Design review of a minibinder against ribonuclease VapC

The binder covers a mostly helical surface of the bacterial ribonuclease VapC, where leucine, isoleucine and aromatic side chains lie among glutamates, arginines and a lysine. It is a helical minibinder of 78 residues that meets this surface with helices 1, 2 and 4. Every structure and effect described here comes from structure prediction, and binding has not been measured.

Target sequence: MIVADTNLLIYLYVQGDRTADSEAVLRRDATWAVPLLWRSEFRNALIGLVRKEFVQLEKAVAIVDEAERWLAGREYSVISRHVLTLAEHSGCSAYDCEFVALAQDLGVPLVTTDQRVLKAFPDLAVSPQTFLG

Starting binder sequence: QKDYSNYIRLLAILAVIYFSEAGASPEELDEIFKKIDELIAKNDLEAFYEYLIEAARNSKFQPEELARKITEAFERAQ

This is the structural model for those sequences.
């Protein structure tokens, strides 16, 4: 089991330079967990791609429907005190620290490309490349 | 010719998830999907679906449930 950041999900569903790495992470471990915030972040990222004409709206809706179906059993709330404590100590955003808090609570790696998170939490956060070895 | 590459990728993602949930190892997934780039390049959604159904029916990983899930996913893509 891994905690996946929202960008890893975008790389998986929307063809780009990081898609191959995300596909390899999925084949290594297809049990992805996410904080409930992921829905809002994923919708926001997809509509940004639709506005830039990288994805048609119909395809973005199909992607959201399939991702929500897949992740429905592995969506978690996080404890606010935990998130705020991590954010204050690390300087990372509260949004990022929801993913970190979940990974700590589940005792699993957070897979992310975010360099701030990787630097702030080196014993917990791993890049796709480091995860794959 | 119509471009099905996005639908083939979406179906491929779902198939990886379904095979993994049924008990396929990372090594078994790599074998099943080793020619995925070649299959995407063919741009034939129906041929890709038939490939996945054959893999599901020949597998030890809940073959009927896998085939059902793959068929439902294929139907959603159309």

Each trial mutates the binder and is compared with the running best, which at first is the starting design.

Trial 1 makes V16Y in helix 1, where the valine rests against target L26 and R27. The mutation is predicted to be deleterious. The binder adopts a different pose, with Y16 against target A62 and E66, which suggests that the ring does not fit where the valine sat.

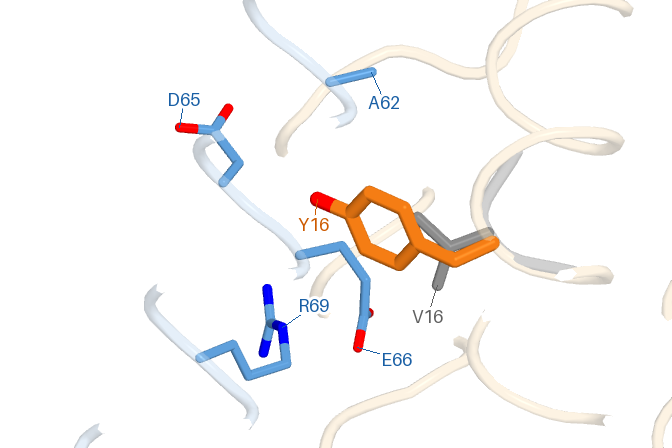
V16Y near target A62, D65, E66 and R69, with the old binder laid onto the new pose, the old side chain gray, the new one orange and target residues blue. These views use one predicted model apiece and draw its polar contacts as dashes; the discussion ignores those that don't recur across predictions.

Trial 2 tests R9L, replacing a helix 1 arginine that hydrogen bonds to target Q15 and forms a salt bridge with target E23. The predicted effect is strongly deleterious, and the binder cannot be placed with confidence. Leucine can make neither polar interaction, which probably accounts for the loss.

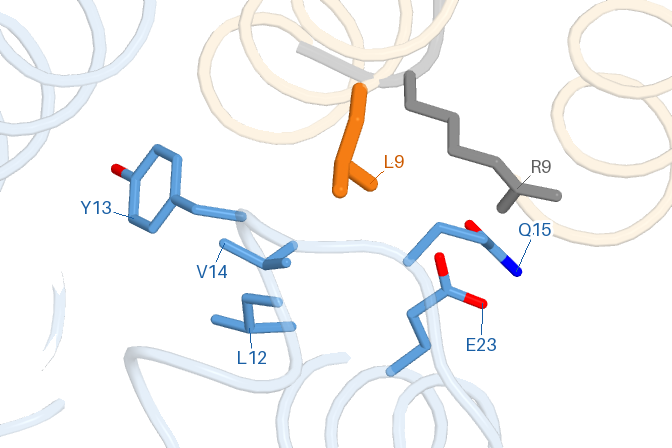
R9L with target L12, Y13, Q15 and E23.

In trial 3, L10R changes a helix 1 leucine lying against target Y13 and E66. It is predicted to be highly deleterious. R10 forms a salt bridge with target E66, but the Y13 contact disappears, as does the bridge from binder R76 to E66. The arginine seems to give up hydrophobic packing only to compete for a partner that is already paired.

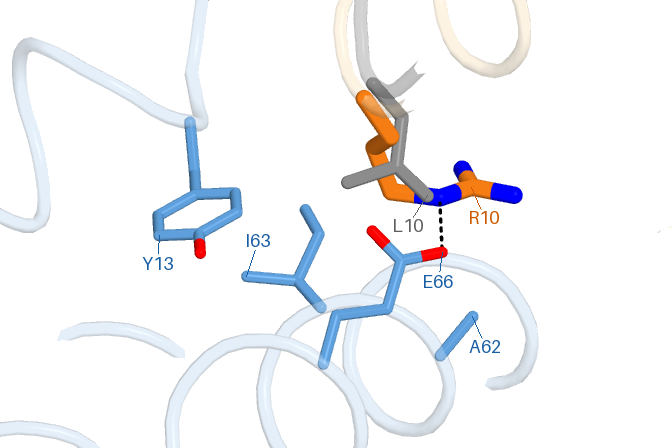
L10R with target Y13, A62, I63 and E66.

Trial 4 moves to helix 2 with P26I, where the proline touches target R28. This mutation is predicted to be deleterious. Isoleucine touches the same arginine, so the contacts do not explain the difference.

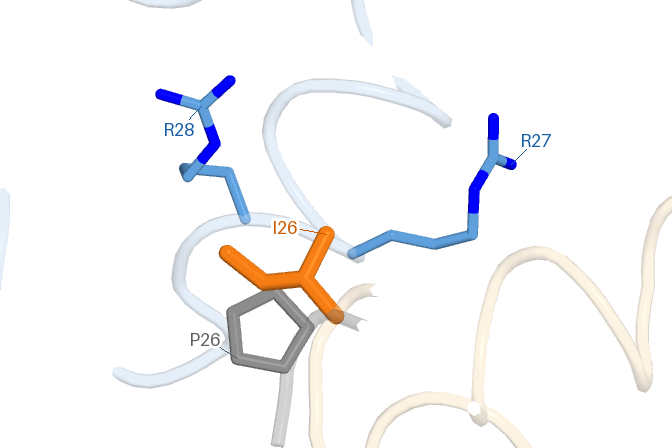
P26I beside target R27 and R28.

Trial 5 introduces I17F in helix 1, at an isoleucine that sits against target L26 and W70. The change is predicted to be strongly deleterious, and no reliable pose emerges. Phenylalanine is also hydrophobic, so the likely difficulty is the size and shape of its ring.

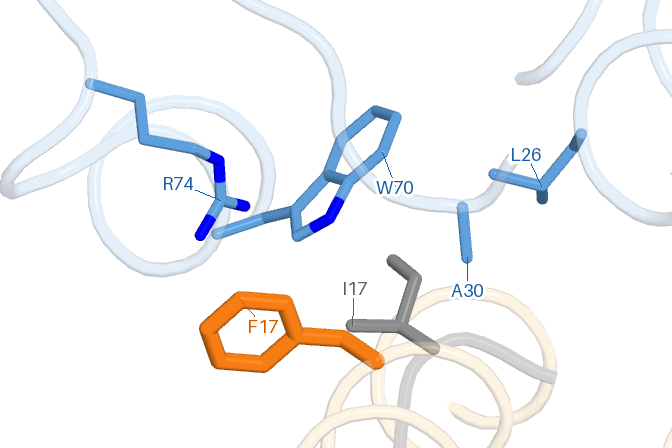
I17F with target L26, A30, W70 and R74.

Trial 6 reverses a charge in helix 4 with R76E. The arginine pairs with target E66 while lying against the like-charged target R69. The reversal is predicted to be deleterious. E76 only grazes target R69 and forms no bridge with it, so the pairing with E66 appears to be worth more than any relief from repulsion.

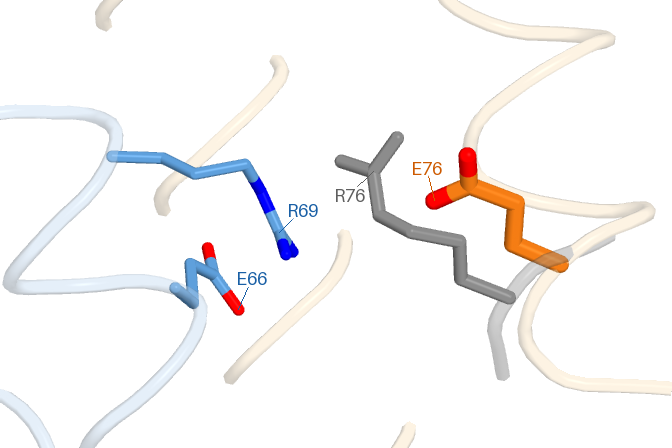
R76E with target E66 and R69.

Trial 7 makes R9N, at the arginine that engages target Q15 and E23. The prediction is strongly deleterious, with the binder's placement uncertain. Asparagine is polar but short and uncharged. Taken with R9L, this suggests that the position needs the reach and positive charge of arginine.

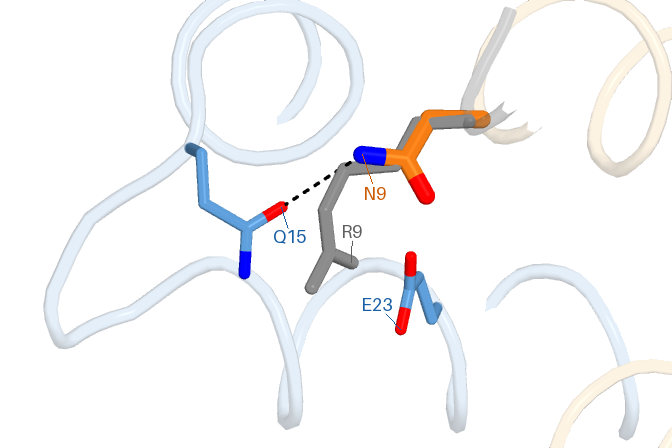
R9N with target Q15 and E23.

Trial 8 combines N6D and S20M in helix 1, where N6 contacts target K59 and S20 just brushes target A30. Together they are predicted to be highly deleterious. The complex has no dependable pose, and the effect of the added negative charge cannot be separated from that of the longer side chain.

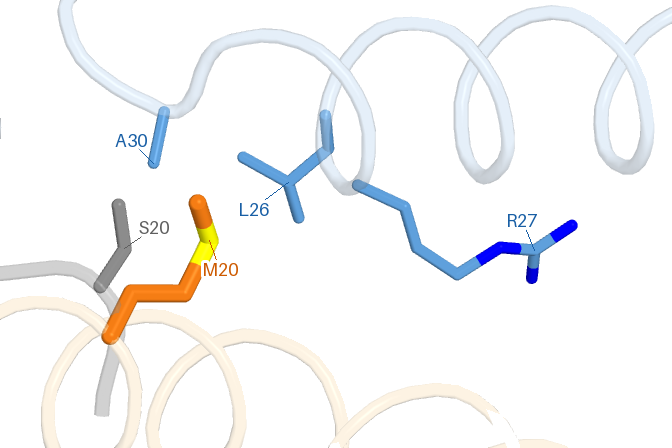
S20M with target L26, R27 and A30.

In trial 9, V16L adds a carbon to the side chain that meets target L26 and R27. It is predicted to be strongly deleterious. Leucine keeps both partners, and binder N6 gains a backbone hydrogen bond with target K59, so the contacts offer no explanation. Alongside V16Y, the result may mean that there is little room beyond a valine.

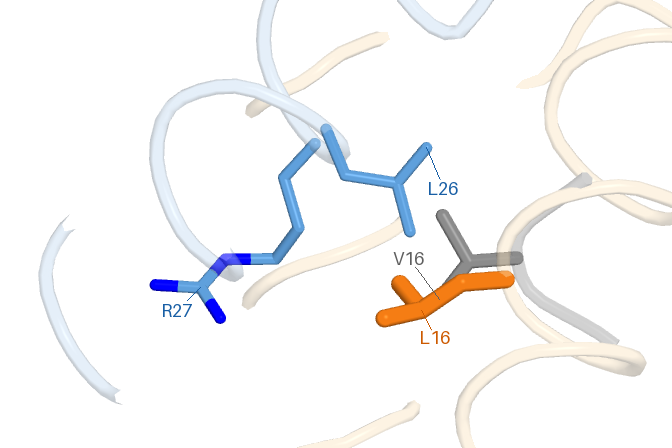
V16L against target L26 and R27.

Trial 10 makes L29E in helix 2, where the leucine leans on target R27. The predicted outcome is strongly deleterious. Despite its complementary charge, E29 finds no lasting target contact. Binder P26 also loses target R28, and binder D30 loses its salt bridge to target R27. Leucine packing against the arginine probably helps seat this part of the helix.

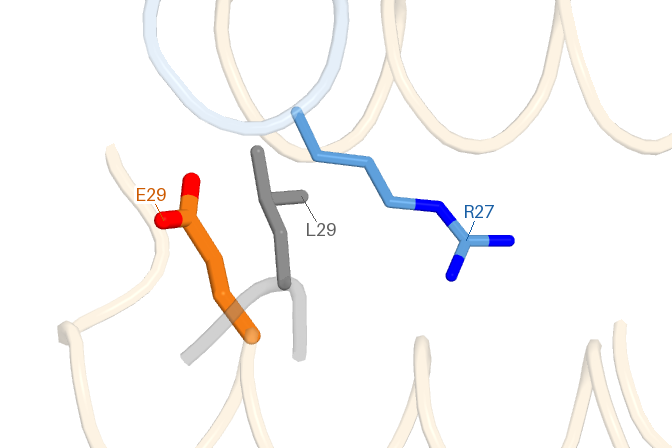
L29E near target R27.

Trial 11 tests S20W, at the serine in faint contact with target A30. This is predicted to be highly deleterious. The tryptophan reaches target R28, D29 and A30, while binder P26 loses its contact with R28. The bulky ring may gain its contacts by crowding helix 2 away.

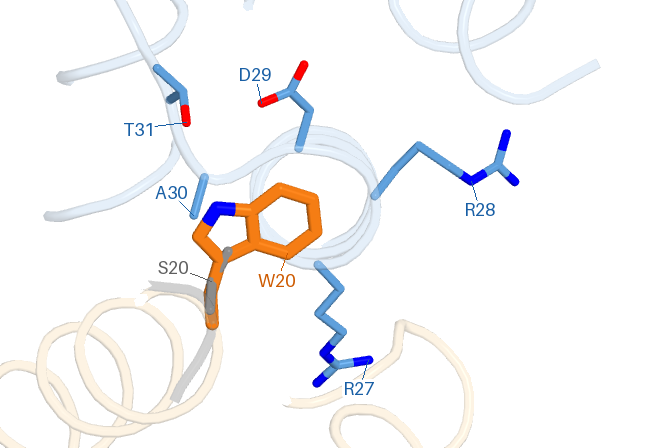
S20W with target R27, R28, D29, A30 and T31.

Trial 12 makes P26E, at the helix 2 proline beside target R28. The mutation is predicted to be beneficial and is carried forward in the running best. E26 lies against target R27 and R28 and forms a salt bridge with R28. Since isoleucine did not help here, the gain probably comes from placing a negative charge by these arginines, and not simply from removing proline.

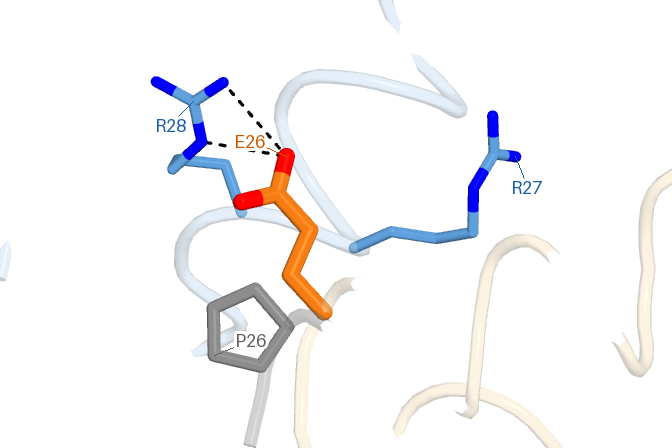
P26E beside target R27 and R28.

Trial 13 pairs I17Y with R76Y. Binder I17 contacts target L26 and W70, and binder R76 bridges to target E66 close to target R69. The pair is predicted to be strongly deleterious, and no trustworthy pose results. Both mutations may contribute, since a ring at position 17 and a replacement of R76 were each unfavorable alone.

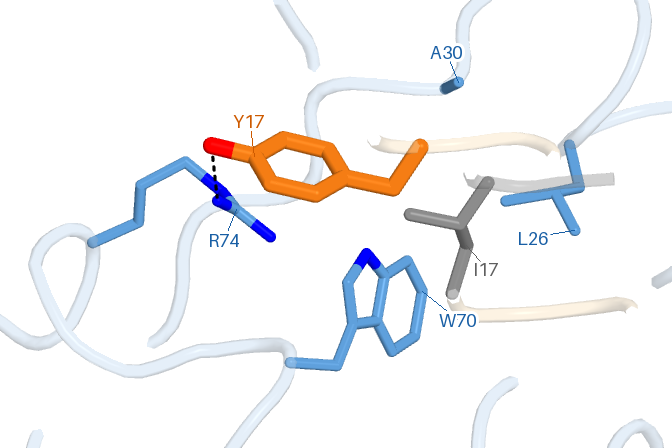
I17Y with target L26, A30, W70 and R74.

Trial 14 joins I17R, at the isoleucine against target L26 and W70, with K69R, at a binder helix 4 lysine that has no stable target contact. The combination is predicted to be strongly deleterious. R17 keeps target W70 and bridges to target E66 but loses L26, while binder R69 stays disengaged. Putting a charge on the hydrophobic patch is the likelier cause, although neither mutation is tested alone.

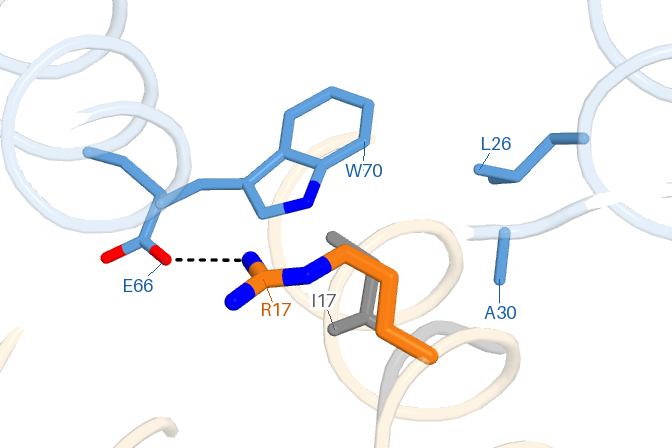
I17R with target L26, A30, E66 and W70.

In trial 15, L14R and S20A alter helix 1, where L14 rests on target E66 and S20 skims target A30. The predicted effect is deleterious. R14 bridges to target E66 and touches W70, and A20 remains marginal. Binder R9, D30 and F33 gain contacts, but binder Y7 loses target K59 and binder V16 loses target R27. These shifts may outweigh the new bridge, and they cannot be assigned to either mutation.

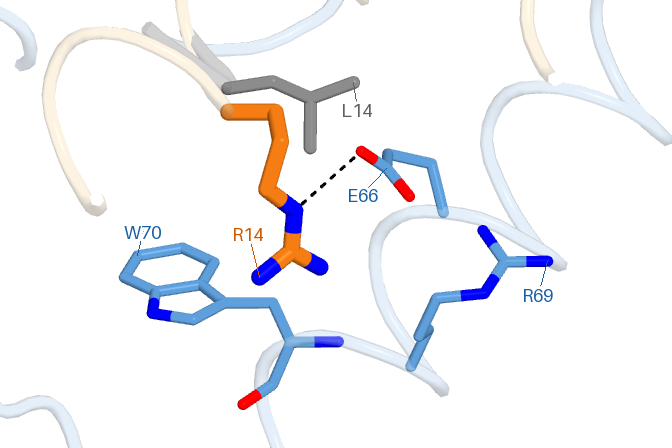
L14R with target E66, R69 and W70.

Trial 16 makes N6V, at the helix 1 asparagine against target K59. It is predicted to be beneficial, and the running best now carries it with P26E. Valine keeps K59 and adds target I63, while hydrogen bonds appear from binder Y7 to target E58 and from binder R9 to the backbone of target L12. A small nonpolar side chain plausibly suits the surface formed by the isoleucine and the lysine's hydrocarbon stem.

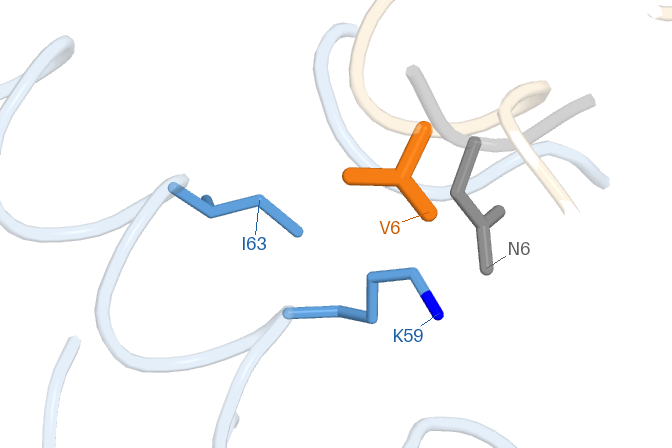
N6V with target K59 and I63.

Trial 17 applies L29Y and D30M to helix 2 neighbors that hold target R27, the leucine by packing and the aspartate by a salt bridge. They are predicted to be highly deleterious. Neither new residue keeps a steady hold on the target. Binder F33 picks up R27, but binder E26 stops packing against target R28 and binder Y7 loses its bond to target E58. As with L29E, disturbing the contacts around R27 seems costly, though each mutation's share is unknown.

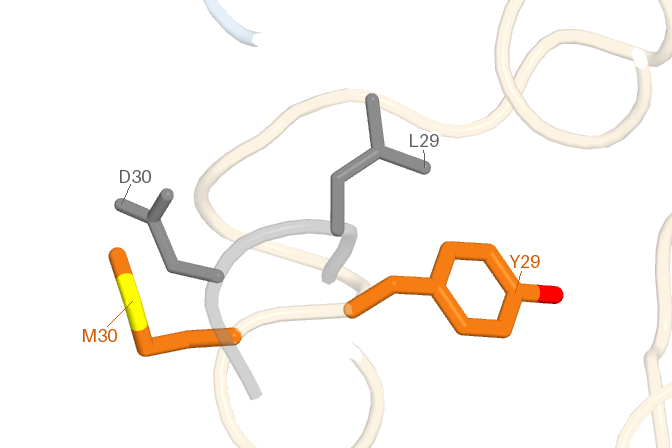
L29Y and D30M, with the old binder laid onto the new pose.

Trial 18 tests L14Y, at a leucine that in the running best only grazes target E66. The mutation is predicted to be deleterious. Tyrosine makes just faint contact with target E66 and R69. Binder D30 and F33 gain packing, while binder Y7 loses its bond to target E58 and binder V16 loses target R27. The resemblance to trial 15 suggests that a larger residue here shifts how helix 1 sits.

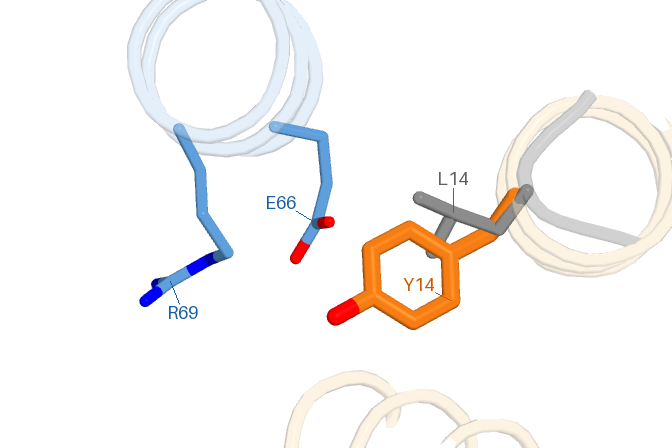
L14Y near target E66 and R69.

Trial 19 combines I36G in helix 2 with A77L in helix 4. The isoleucine lightly touches target E23, and the alanine has no consistent target contact. The pair is predicted to be beneficial and enters the running best. G36 has no steady contact, whereas L77 packs against target E66. Binder R9 now packs against target Q15 and E23 but loses target Y13 and its hydrogen bond to Q15. Binder I17 gains packing with target L26, and binder V16 loses target R27. Added contact from helix 4 or extra room near E23 could explain the gain, and the trial does not distinguish them.

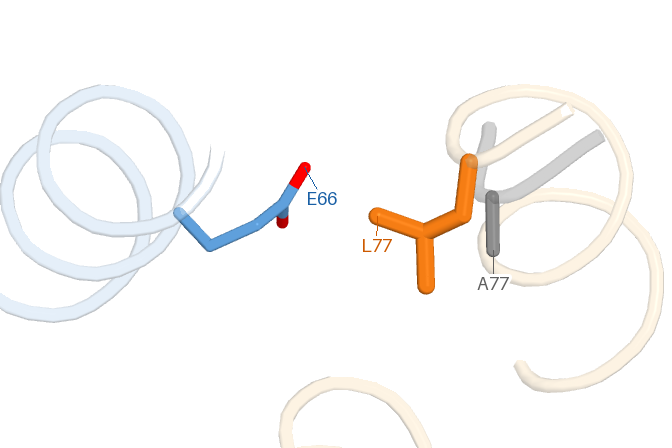
A77L beside target E66.

The best design overall carries N6V, P26E, I36G and A77L. Together these mutations are predicted to be strongly beneficial relative to the start, and the interface is modelled with confidence.

Final binder sequence: QKDYSVYIRLLAILAVIYFSEAGASEEELDEIFKKGDELIAKNDLEAFYEYLIEAARNSKFQPEELARKITEAFERLQ

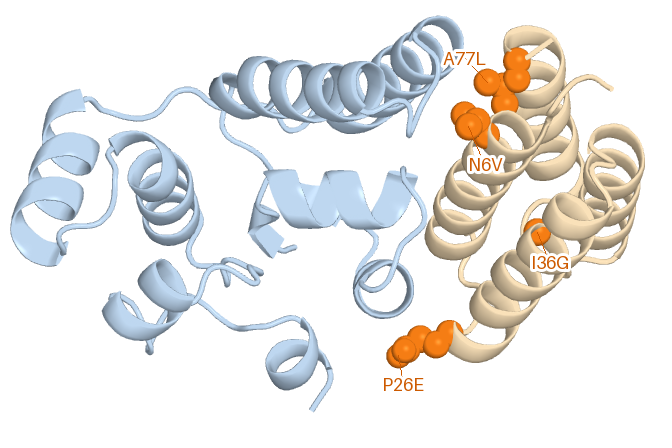
The whole final complex, with the target pale blue, the binder pale orange and the side chains that differ from the start as orange spheres.

The predictions favor a binder whose helix 1 lays aliphatic side chains along the target: V6 on target K59 and I63, L10 on target Y13, A62, I63 and E66, I13 on target L12 and Y13, V16 on target L26, and I17 on target L26 and W70. Of these, only I13 is untested. Around that strip they favor charge pairs, with binder R9 and R76 facing target E23 and E66, and binder E26 and D30 facing target R28 and R27. They also favor keeping leucine at binder positions 14 and 29, and they support G36 and L77 only as a pair.

The predictions disfavor larger side chains at binder positions 14, 16, 17 and 20, replacement of R9 or R76, and charged residues in place of L10, I17 or L29. Target E66 is an easy partner to overuse: arginines at binder positions 10, 14 and 17 each form a salt bridge with it, yet every design carrying one is predicted to fare worse than the design it came from.